Design review of a minibinder against an Acidovorax cavernicola acyl-CoA thioesterase

The target is an acyl-CoA thioesterase from Acidovorax cavernicola, a member of the enzyme family that hydrolyzes the thioester bond of acyl-CoA. The sequence used may represent a single domain.

Target sequence: MPAMVNEPDHAISSARHGHYAQYLEAARVALLAKFDCGDVQMQASGYVWPIIEMRMKYMAPLEFDQPVRIRATIVEWEHRLKIDYLISCLHTGRRLHKASSVQVALDMASRRMCWVSPPVLWEKLGVLVRTQ

The starting binder has 81 residues: MEKEFSFDIKQNLDPVLIEKGGKELLFLKSIIIRAYEEVDDERRLLAEKRYPAEELTIEEIRELIREVDEEVLEEYERANR

The two are predicted to dock like this:
């Protein structure tokens, strides 16, 4: 799985009013849009992808008017969609926040959770065929 | 000094989407939110909130995450003054 690095082009302006969750959401939306895996596209294919787990680690406090870099990486996709996040100070590189989110596919027709992620996700991520 | 919290959603083996008021709801067995302080690989529980069976929209789950983040961030800032 490529690291799906969202380097400085996902850098967010000031974190001065500081809810890390809002920055994580923006990064997740941008990452998934890159692969055409946003909520609209996935719902059009018959699936909703709720977040079922979120973990956050607060490493340093936010400072007023502090610009940040957010790196979001898809790290699992086979049974769950797991994204790891790192938020750092844009100018100093100081690490401020780490997080992970886990989403699962629910089939809109059957209304049940998918134990294996739908093929459409694998196709969009470009991981349908693997060579060892 | 690092603080770590986790937000865990418990789902039964057969979770369901239901439609209510034009919105899709995720029916959950329980939602458990825990906040921890972590220092040098030791964790101390700061807060735990449990919500029994819930009907929540996907957006309401995201909003709950935002609310918890705000609470934990405030506690983090207080502890580091």

The site centers on the target's strand from Ile52 to Tyr58, with loops carrying Val48 and Pro50 at one end and Met59 to Leu62 at the other. Nearby are helical residues including Tyr20, Ala21 and Glu25, and a loop containing Leu106, Met108 and Arg111. The binder meets this surface mainly with its first strand and a long helix. All structures and binding outcomes here are computational estimates, and none has been measured. Each design is compared with the template, meaning the best design so far, and substitutions always refer to the binder.

Consider Ile9Val, in the first strand, which is predicted to worsen binding. Ile9 only grazes the target's Ile52 and Glu53, and valine keeps its branched, nonpolar character with one carbon fewer. The variant has no reliable pose, and such marginal contacts do not explain the loss.

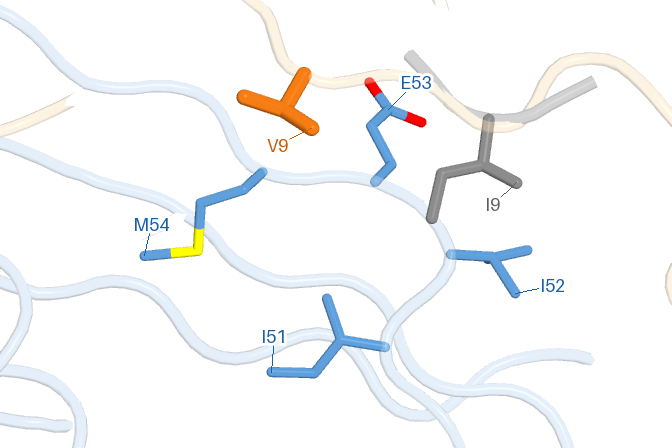
Ile9Val laid onto the template's pose near target residues Ile51 to Met54, with the old side chain gray, the new one orange and the target's residues blue. Only one of the repeated predictions is pictured each time, with dashes for its possible hydrogen bonds; only those that persist from model to model count as bonds in the text.

When Ile18Thr is modeled, the complex is destabilized. Ile18, farther along the same strand, brushes the target's Arg111. Threonine is smaller and more polar and may support the strand less well, but the variant cannot be placed with confidence, so the cause is uncertain.

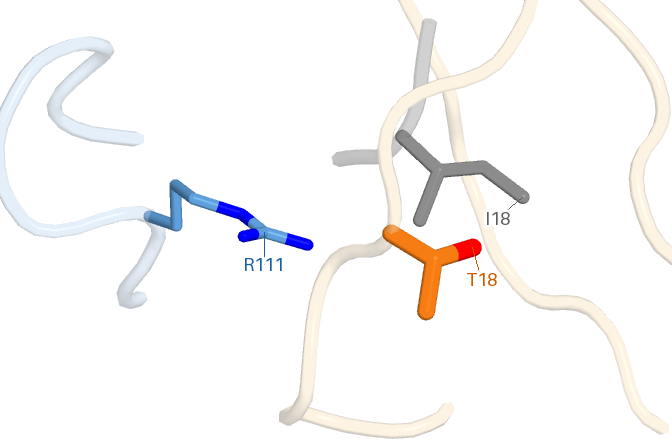
Ile18Thr beside the target's Arg111.

For the Pro15Leu/Ile65Leu variant, predicted affinity falls sharply. The binder's Pro15 lies at the fringe of the target's Leu106 and Met113, while its helical Ile65 rests against the target's Met54. One substitution frees a constrained backbone and the other reshapes a hydrophobic contact. No dependable pose emerges, and either could be responsible.

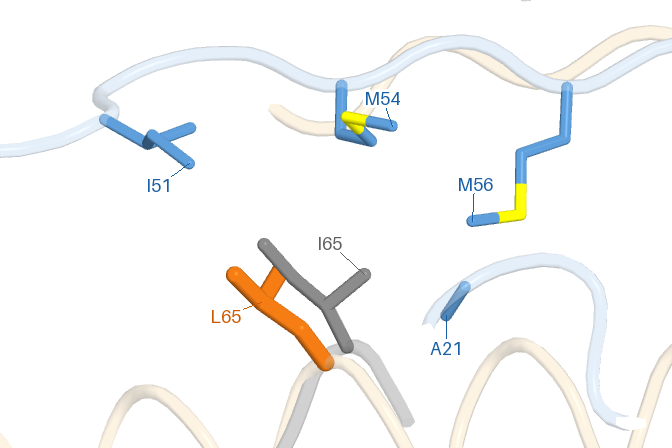
Ile65Leu laid onto the template's pose, with the target's Ala21, Ile51, Met54 and Met56.

Phe5Leu/Asp69Glu likely disfavors complex formation. Phe5, in the binder's opening loop, lightly touches the target's Met56 and Tyr58. Asp69, in the helix, hydrogen-bonds to the backbone of the target's Tyr20 and Ala21 and also to Tyr58. Glutamate's extra carbon could overshoot this close arrangement, although the unresolved pose and the accompanying substitution leave that a conjecture.

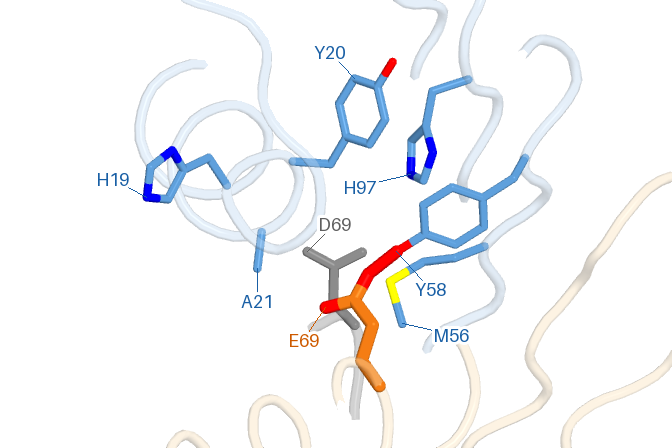
Asp69Glu among the target's His19, Tyr20, Ala21, Met56, Tyr58 and His97.

Consider Lys10Ile/Ile58Leu, which tends to improve binding in the model. In the first strand, Lys10 has no consistent partner, whereas Ile10 just reaches the target's Ile52. In the helix, Ile58 contacts the target's Pro50, and Leu58 covers both Pro50 and Val48. An unfavorable approach between the binder's Glu59 and the target's Glu25 also disappears. Isoleucine generally suits strands and leucine suits helices, so both may help, but their contributions cannot be separated. The pair is carried forward as the new template.

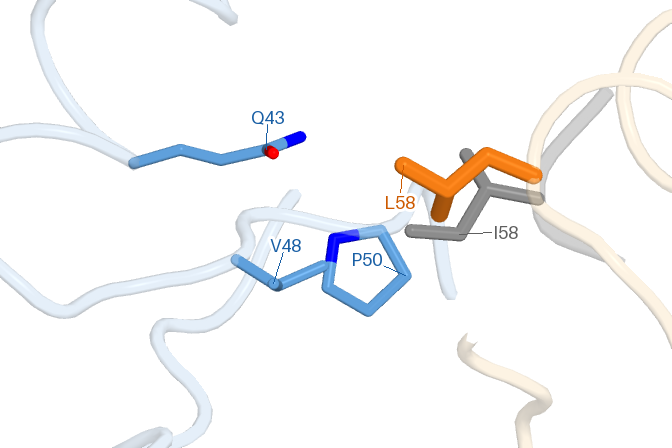
Ile58Leu with the target's Gln43, Val48 and Pro50.

When Phe5Ile/Phe7Met is modeled, the complex is strongly destabilized. In the new template, the binder's Phe5 and Phe7 make backbone hydrogen bonds to the target's Tyr58 and Met56, respectively, pairing the two chains as in a sheet. Both rings also lie against that tyrosine. The variant has no trustworthy pose, which suggests that aromatic packing helps hold the pairing in place.

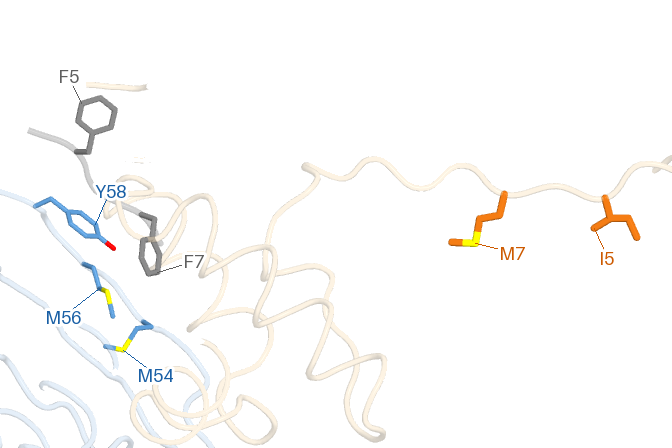
Phe5Ile and Phe7Met laid onto the template's pose, with the target's Met54, Met56 and Tyr58.

For the Phe5Leu variant, computed affinity drops steeply. This time Phe5 changes alone, and that is enough to leave the binder without a convincing pose. Leucine is still hydrophobic and offers the same backbone groups, so the likely loss is the broad, flat ring against the target's Tyr58.

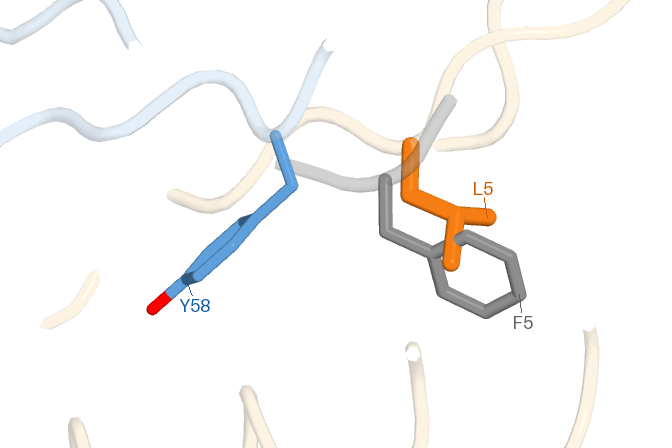
Phe5Leu next to the target's Tyr58.

Phe5Leu/Leu26Tyr likely disfavors complex formation by a wide margin. Leu26, in the binder's second strand, sits against the target's Pro50 and Leu106, where tyrosine would add bulk and a hydroxyl to a nonpolar patch. The pose is again uncertain. Since Phe5Leu alone is similarly damaging, the result shows only that Tyr26 does not rescue it.

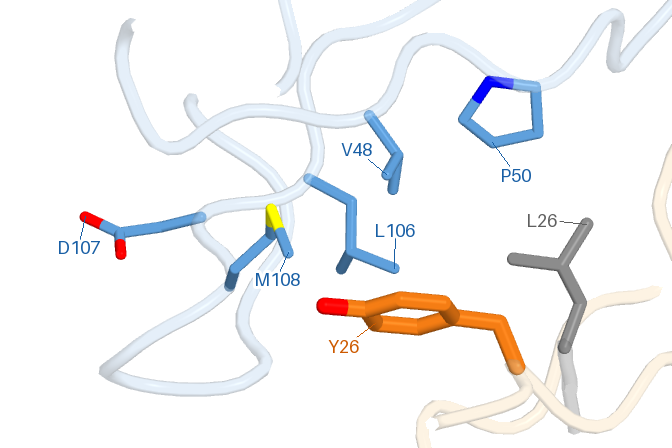
Leu26Tyr with the target's Val48, Pro50, Leu106, Asp107 and Met108.

Consider Glu4Arg, which is predicted to weaken binding greatly. Glu4, in the opening loop, forms a salt bridge with the target's Lys57 and lies against Met59. Arginine keeps the methionine contact but puts a positive charge near the lysine, and the binder's Val16 also loses the target's Arg112. Turning an attraction into a repulsion is the most plausible cause.

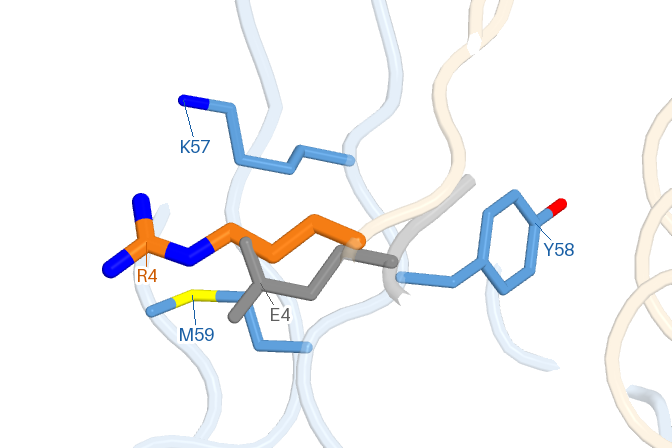
Glu4Arg with the target's Lys57, Tyr58 and Met59.

When Glu4Lys/Glu77Lys is modeled, the complex is less stable. Lys4 gives up the bridge to the target's Lys57 and only skims Tyr58 and Met59. Helix position 77 stays peripheral, trading a faint contact with the target's Leu62 for faint ones with His17 and Pro61. The binder's Ile9 gains the target's Met56 as Phe7 stops packing there, and Gln11 loses its hold on the target's Ile52. The result fits a preference for acid at position 4 in this template, though Lys77 may contribute.

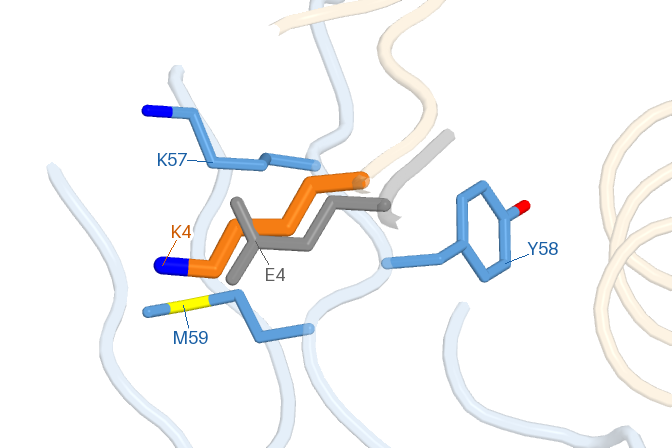
Glu4Lys with the target's Lys57, Tyr58 and Met59.

For the Val16Gln variant, predicted affinity falls. Val16, in the first strand, packs against the target's Arg112, while glutamine finds no lasting partner. The binder's Glu19 gains a salt bridge to the target's Arg111, but backbone hydrogen bonds are lost from the binder's Gln11 to the target's Ile52 and from its Leu17 to Arg111. Valine's preference for extended backbone may help keep this stretch aligned.

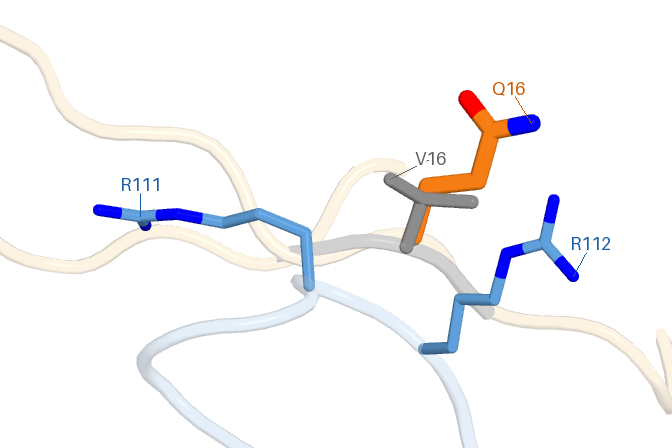
Val16Gln with the target's Arg111 and Arg112.

Gln11Ile likely favors complex formation, and by a large margin. Gln11 pairs with the target's Ile52 and hydrogen-bonds to the backbone of Ile51. Ile11 instead pairs with the target's Met54 and packs against it, so the strand has slid by two residues, a shift that keeps the same side chains facing the same way. The binder's Phe7 now pairs with the target's Tyr58, Ser6 meets Met59 and Asp8 meets Lys57, while Glu4 loses its contacts.

The gain plausibly comes from this new register, with a hydrophobic side chain beside the methionine, and it outweighs the lost Glu4 salt bridge. This design becomes the template, and the earlier findings on positions 4 and 5 may no longer apply.

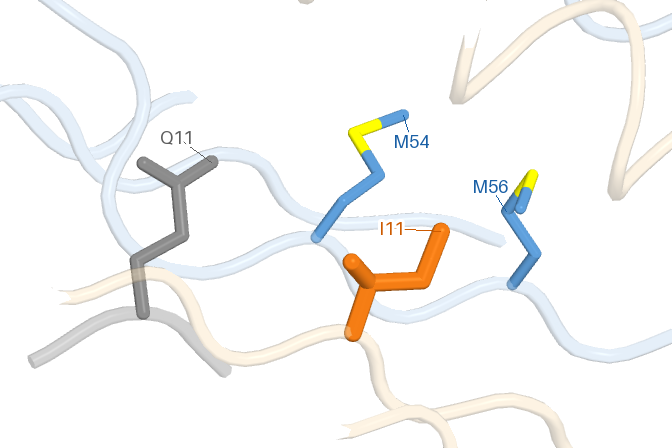
Gln11Ile, with the old binder laid onto the new pose beside the target's Met54 and Met56.

Consider Leu13Tyr/Arg62Trp, which tends to worsen modeled binding considerably. The binder's Leu13 now pairs with the target's Ile52, and tyrosine keeps the packing but loses the backbone hydrogen bond. In the helix, Arg62 forms salt bridges with the target's Glu25 and Asp39, despite lying near Arg28. Tryptophan replaces them with packing on Leu24, Glu25 and Ile51, and the binder's Ile65 loses that same isoleucine. Either the weaker pairing or the lost bridges could account for the drop.

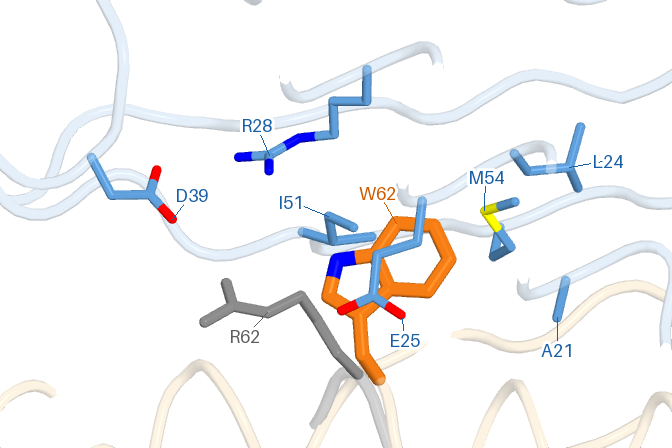
Arg62Trp with the target's Ala21, Leu24, Glu25, Arg28, Asp39, Ile51 and Met54.

When Ile9Val is modeled on this template, the complex is strongly destabilized. Both residues pair with the target's Met56 and pack against Met56 and Tyr58, so the local contacts do not explain the result. The losses are nearby, where the binder's Ser6, Asp8 and Asn12 release the target's Met59, Lys57 and Glu53, respectively. The smaller side chain may seat the strand less securely in this background.

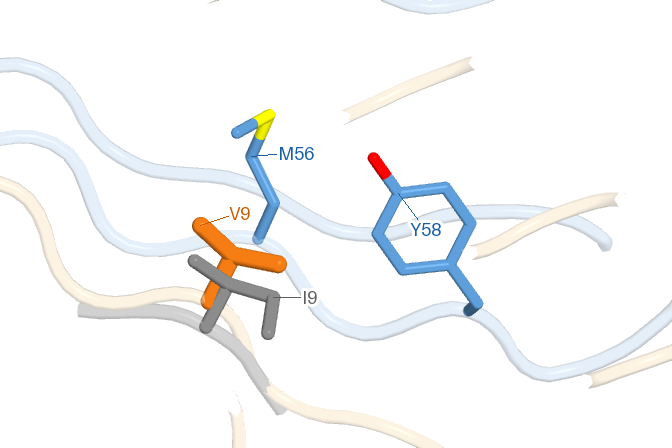
Ile9Val with the target's Met56 and Tyr58.

For the Ile11Val variant, computed affinity falls a long way. Valine leaves the target's Met54 and packs against Ile52 as the strand slips back to its former register. The binder's Phe5 again pairs with the target's Tyr58 and Glu4 regains Lys57, while Ser6, Phe7 and Asp8 lose the interactions gained in the shift. Since both glutamine and valine give the older alignment, isoleucine's particular size and shape seem to matter beyond simple hydrophobicity.

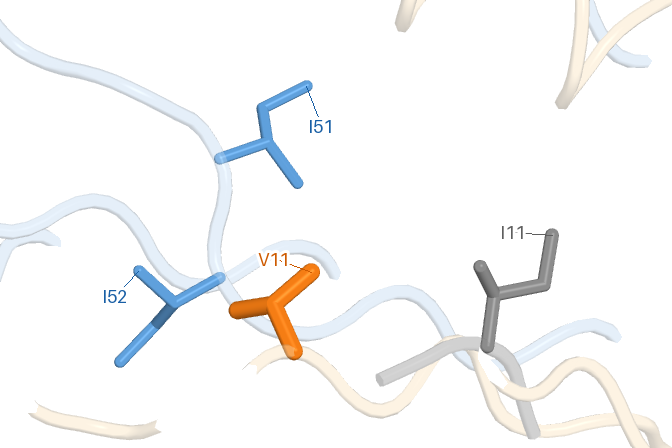
Ile11Val, with the old binder laid onto the new pose beside the target's Ile51 and Ile52.

Tyr76Phe likely favors complex formation. Near the end of the binder's helix, Tyr76 packs against the target's Tyr58 and Pro61. Phenylalanine keeps both and adds Met59 and Ala60, and the binder's Asn80 also reaches Pro61. The hydroxyl makes no hydrogen bond to the target in this template, so removing it probably lets the ring settle closer to the nonpolar loop. The substitution joins the template.

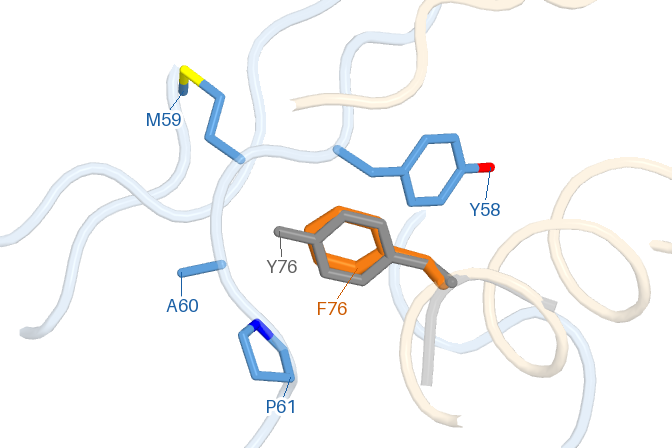
Tyr76Phe with the target's Tyr58, Met59, Ala60 and Pro61.

Consider Ile9Val once more, now alongside Phe76, where it is predicted to leave binding about the same. Valine keeps the backbone bond to the target's Met56 but loses contact with Tyr58, while the binder's Asp69 picks up Met56. The cost of this substitution evidently depends on the background, and better helix packing may cushion it here. With nothing gained, Ile9 stays.

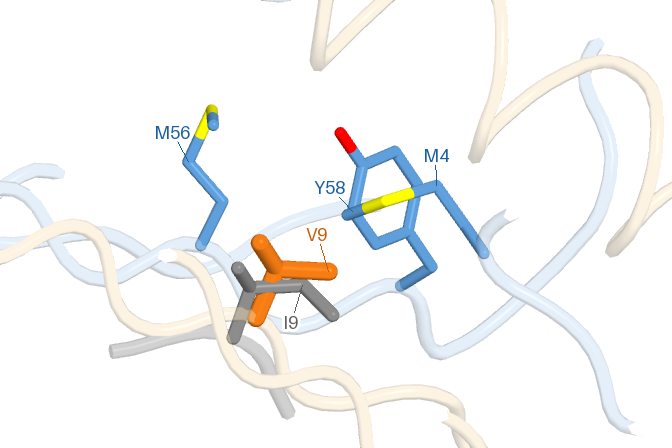
Ile9Val with the target's Met4, Met56 and Tyr58.

When Phe7Gln is modeled, the complex is greatly destabilized. Phe7 both pairs with the target's Tyr58 and packs against it, whereas glutamine makes only glancing contact with Met56 and Tyr58. The binder's Ser6, Glu24 and Leu58 also lose the target's Met59, Met108 and Val48, respectively. The ring appears to anchor the strand, much as Phe5 does in the older register.

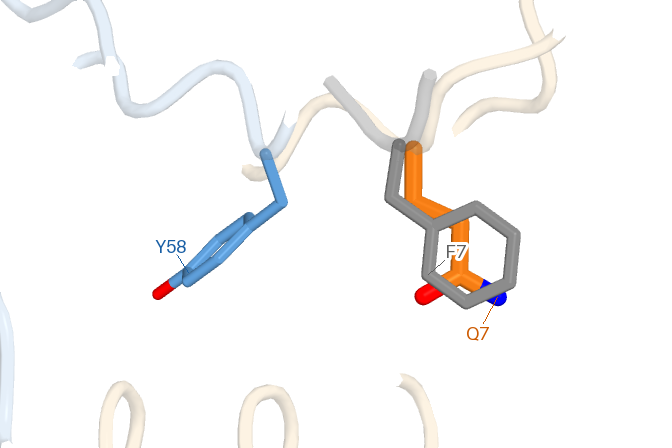
Phe7Gln next to the target's Tyr58.

For the Leu13Met variant, predicted affinity stays roughly level. Methionine retains the backbone bond and packing with the target's Ile52 and also reaches Ile51. Elsewhere, the binder's Leu17 loses the target's Val48, and its Glu24 shifts its packing from Met108 to Arg111. These changes appear to balance, and the template keeps leucine.

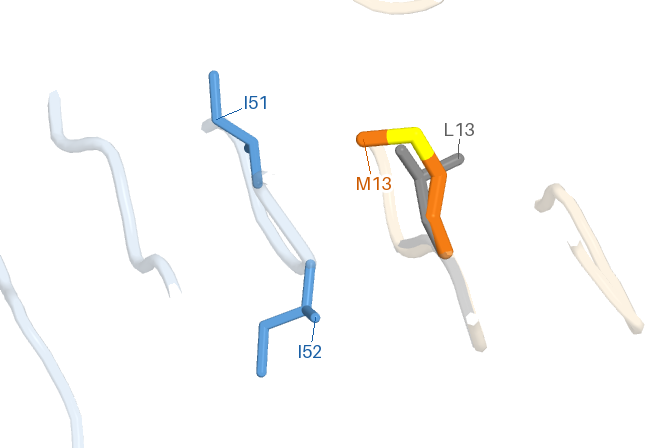
Leu13Met with the target's Ile51 and Ile52.

The best design overall is Lys10Ile/Gln11Ile/Ile58Leu/Tyr76Phe, which has a confidently modeled interface and is predicted to bind far better than the starting binder.

Final sequence: MEKEFSFDIIINLDPVLIEKGGKELLFLKSIIIRAYEEVDDERRLLAEKRYPAEELTLEEIRELIREVDEEVLEEFERANR

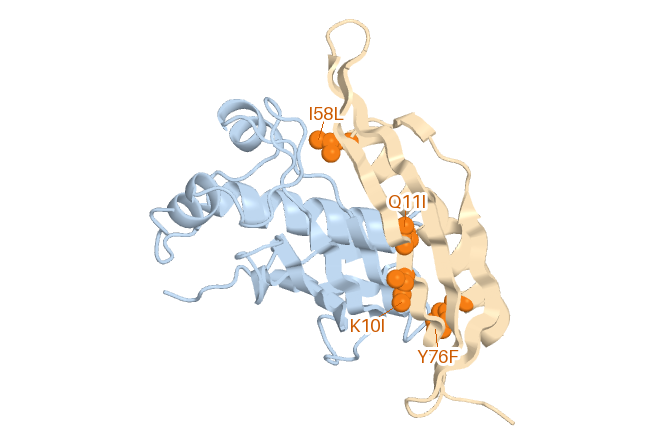
The whole final complex, with the target pale blue, the binder pale orange and the side chains that differ from the start shown as orange spheres.

The predictions favor a binder that pairs a strand along the target's Ile52 to Tyr58, with hydrophobic side chains at alternating positions. The binder's Phe7 faces the target's Tyr58, Ile9 faces Met56, Ile11 faces Met54 and Leu13 faces Ile52. An aromatic ring at position 7 and isoleucine at 11 have the clearest support. Methionine is tolerated at 13, while isoleucine is the safer choice at 9, where valine at best breaks even.

On the helix, the models favor phenylalanine at 76 against the target's Tyr58 to Pro61, and leucine at 58 against Val48 and Pro50, the latter supported only together with Ile10. The binder's Asp69 hydrogen-bonds to the backbone of the target's His19 to Ala21, Arg62 and Arg66 meet the acidic Asp39 and Glu25, and Ile65 covers Ile51, Met54 and Met56. Farther along the site, the binder's Leu17 and Leu26 cover the nonpolar patch around Val48 and Pro50, and its Glu19 and Glu24 pair with the target's Arg111. These are sensible to retain, although none is tested alone.

The predictions argue against removing the ring that the strand places beside the target's Tyr58, putting a positive charge near its Lys57, or making the strand more polar at positions 7, 11, 16 or 18. Even a conservative substitution calls for a fresh look at the pairing, because one carbon fewer at position 11 moves the modeled strand into a different register.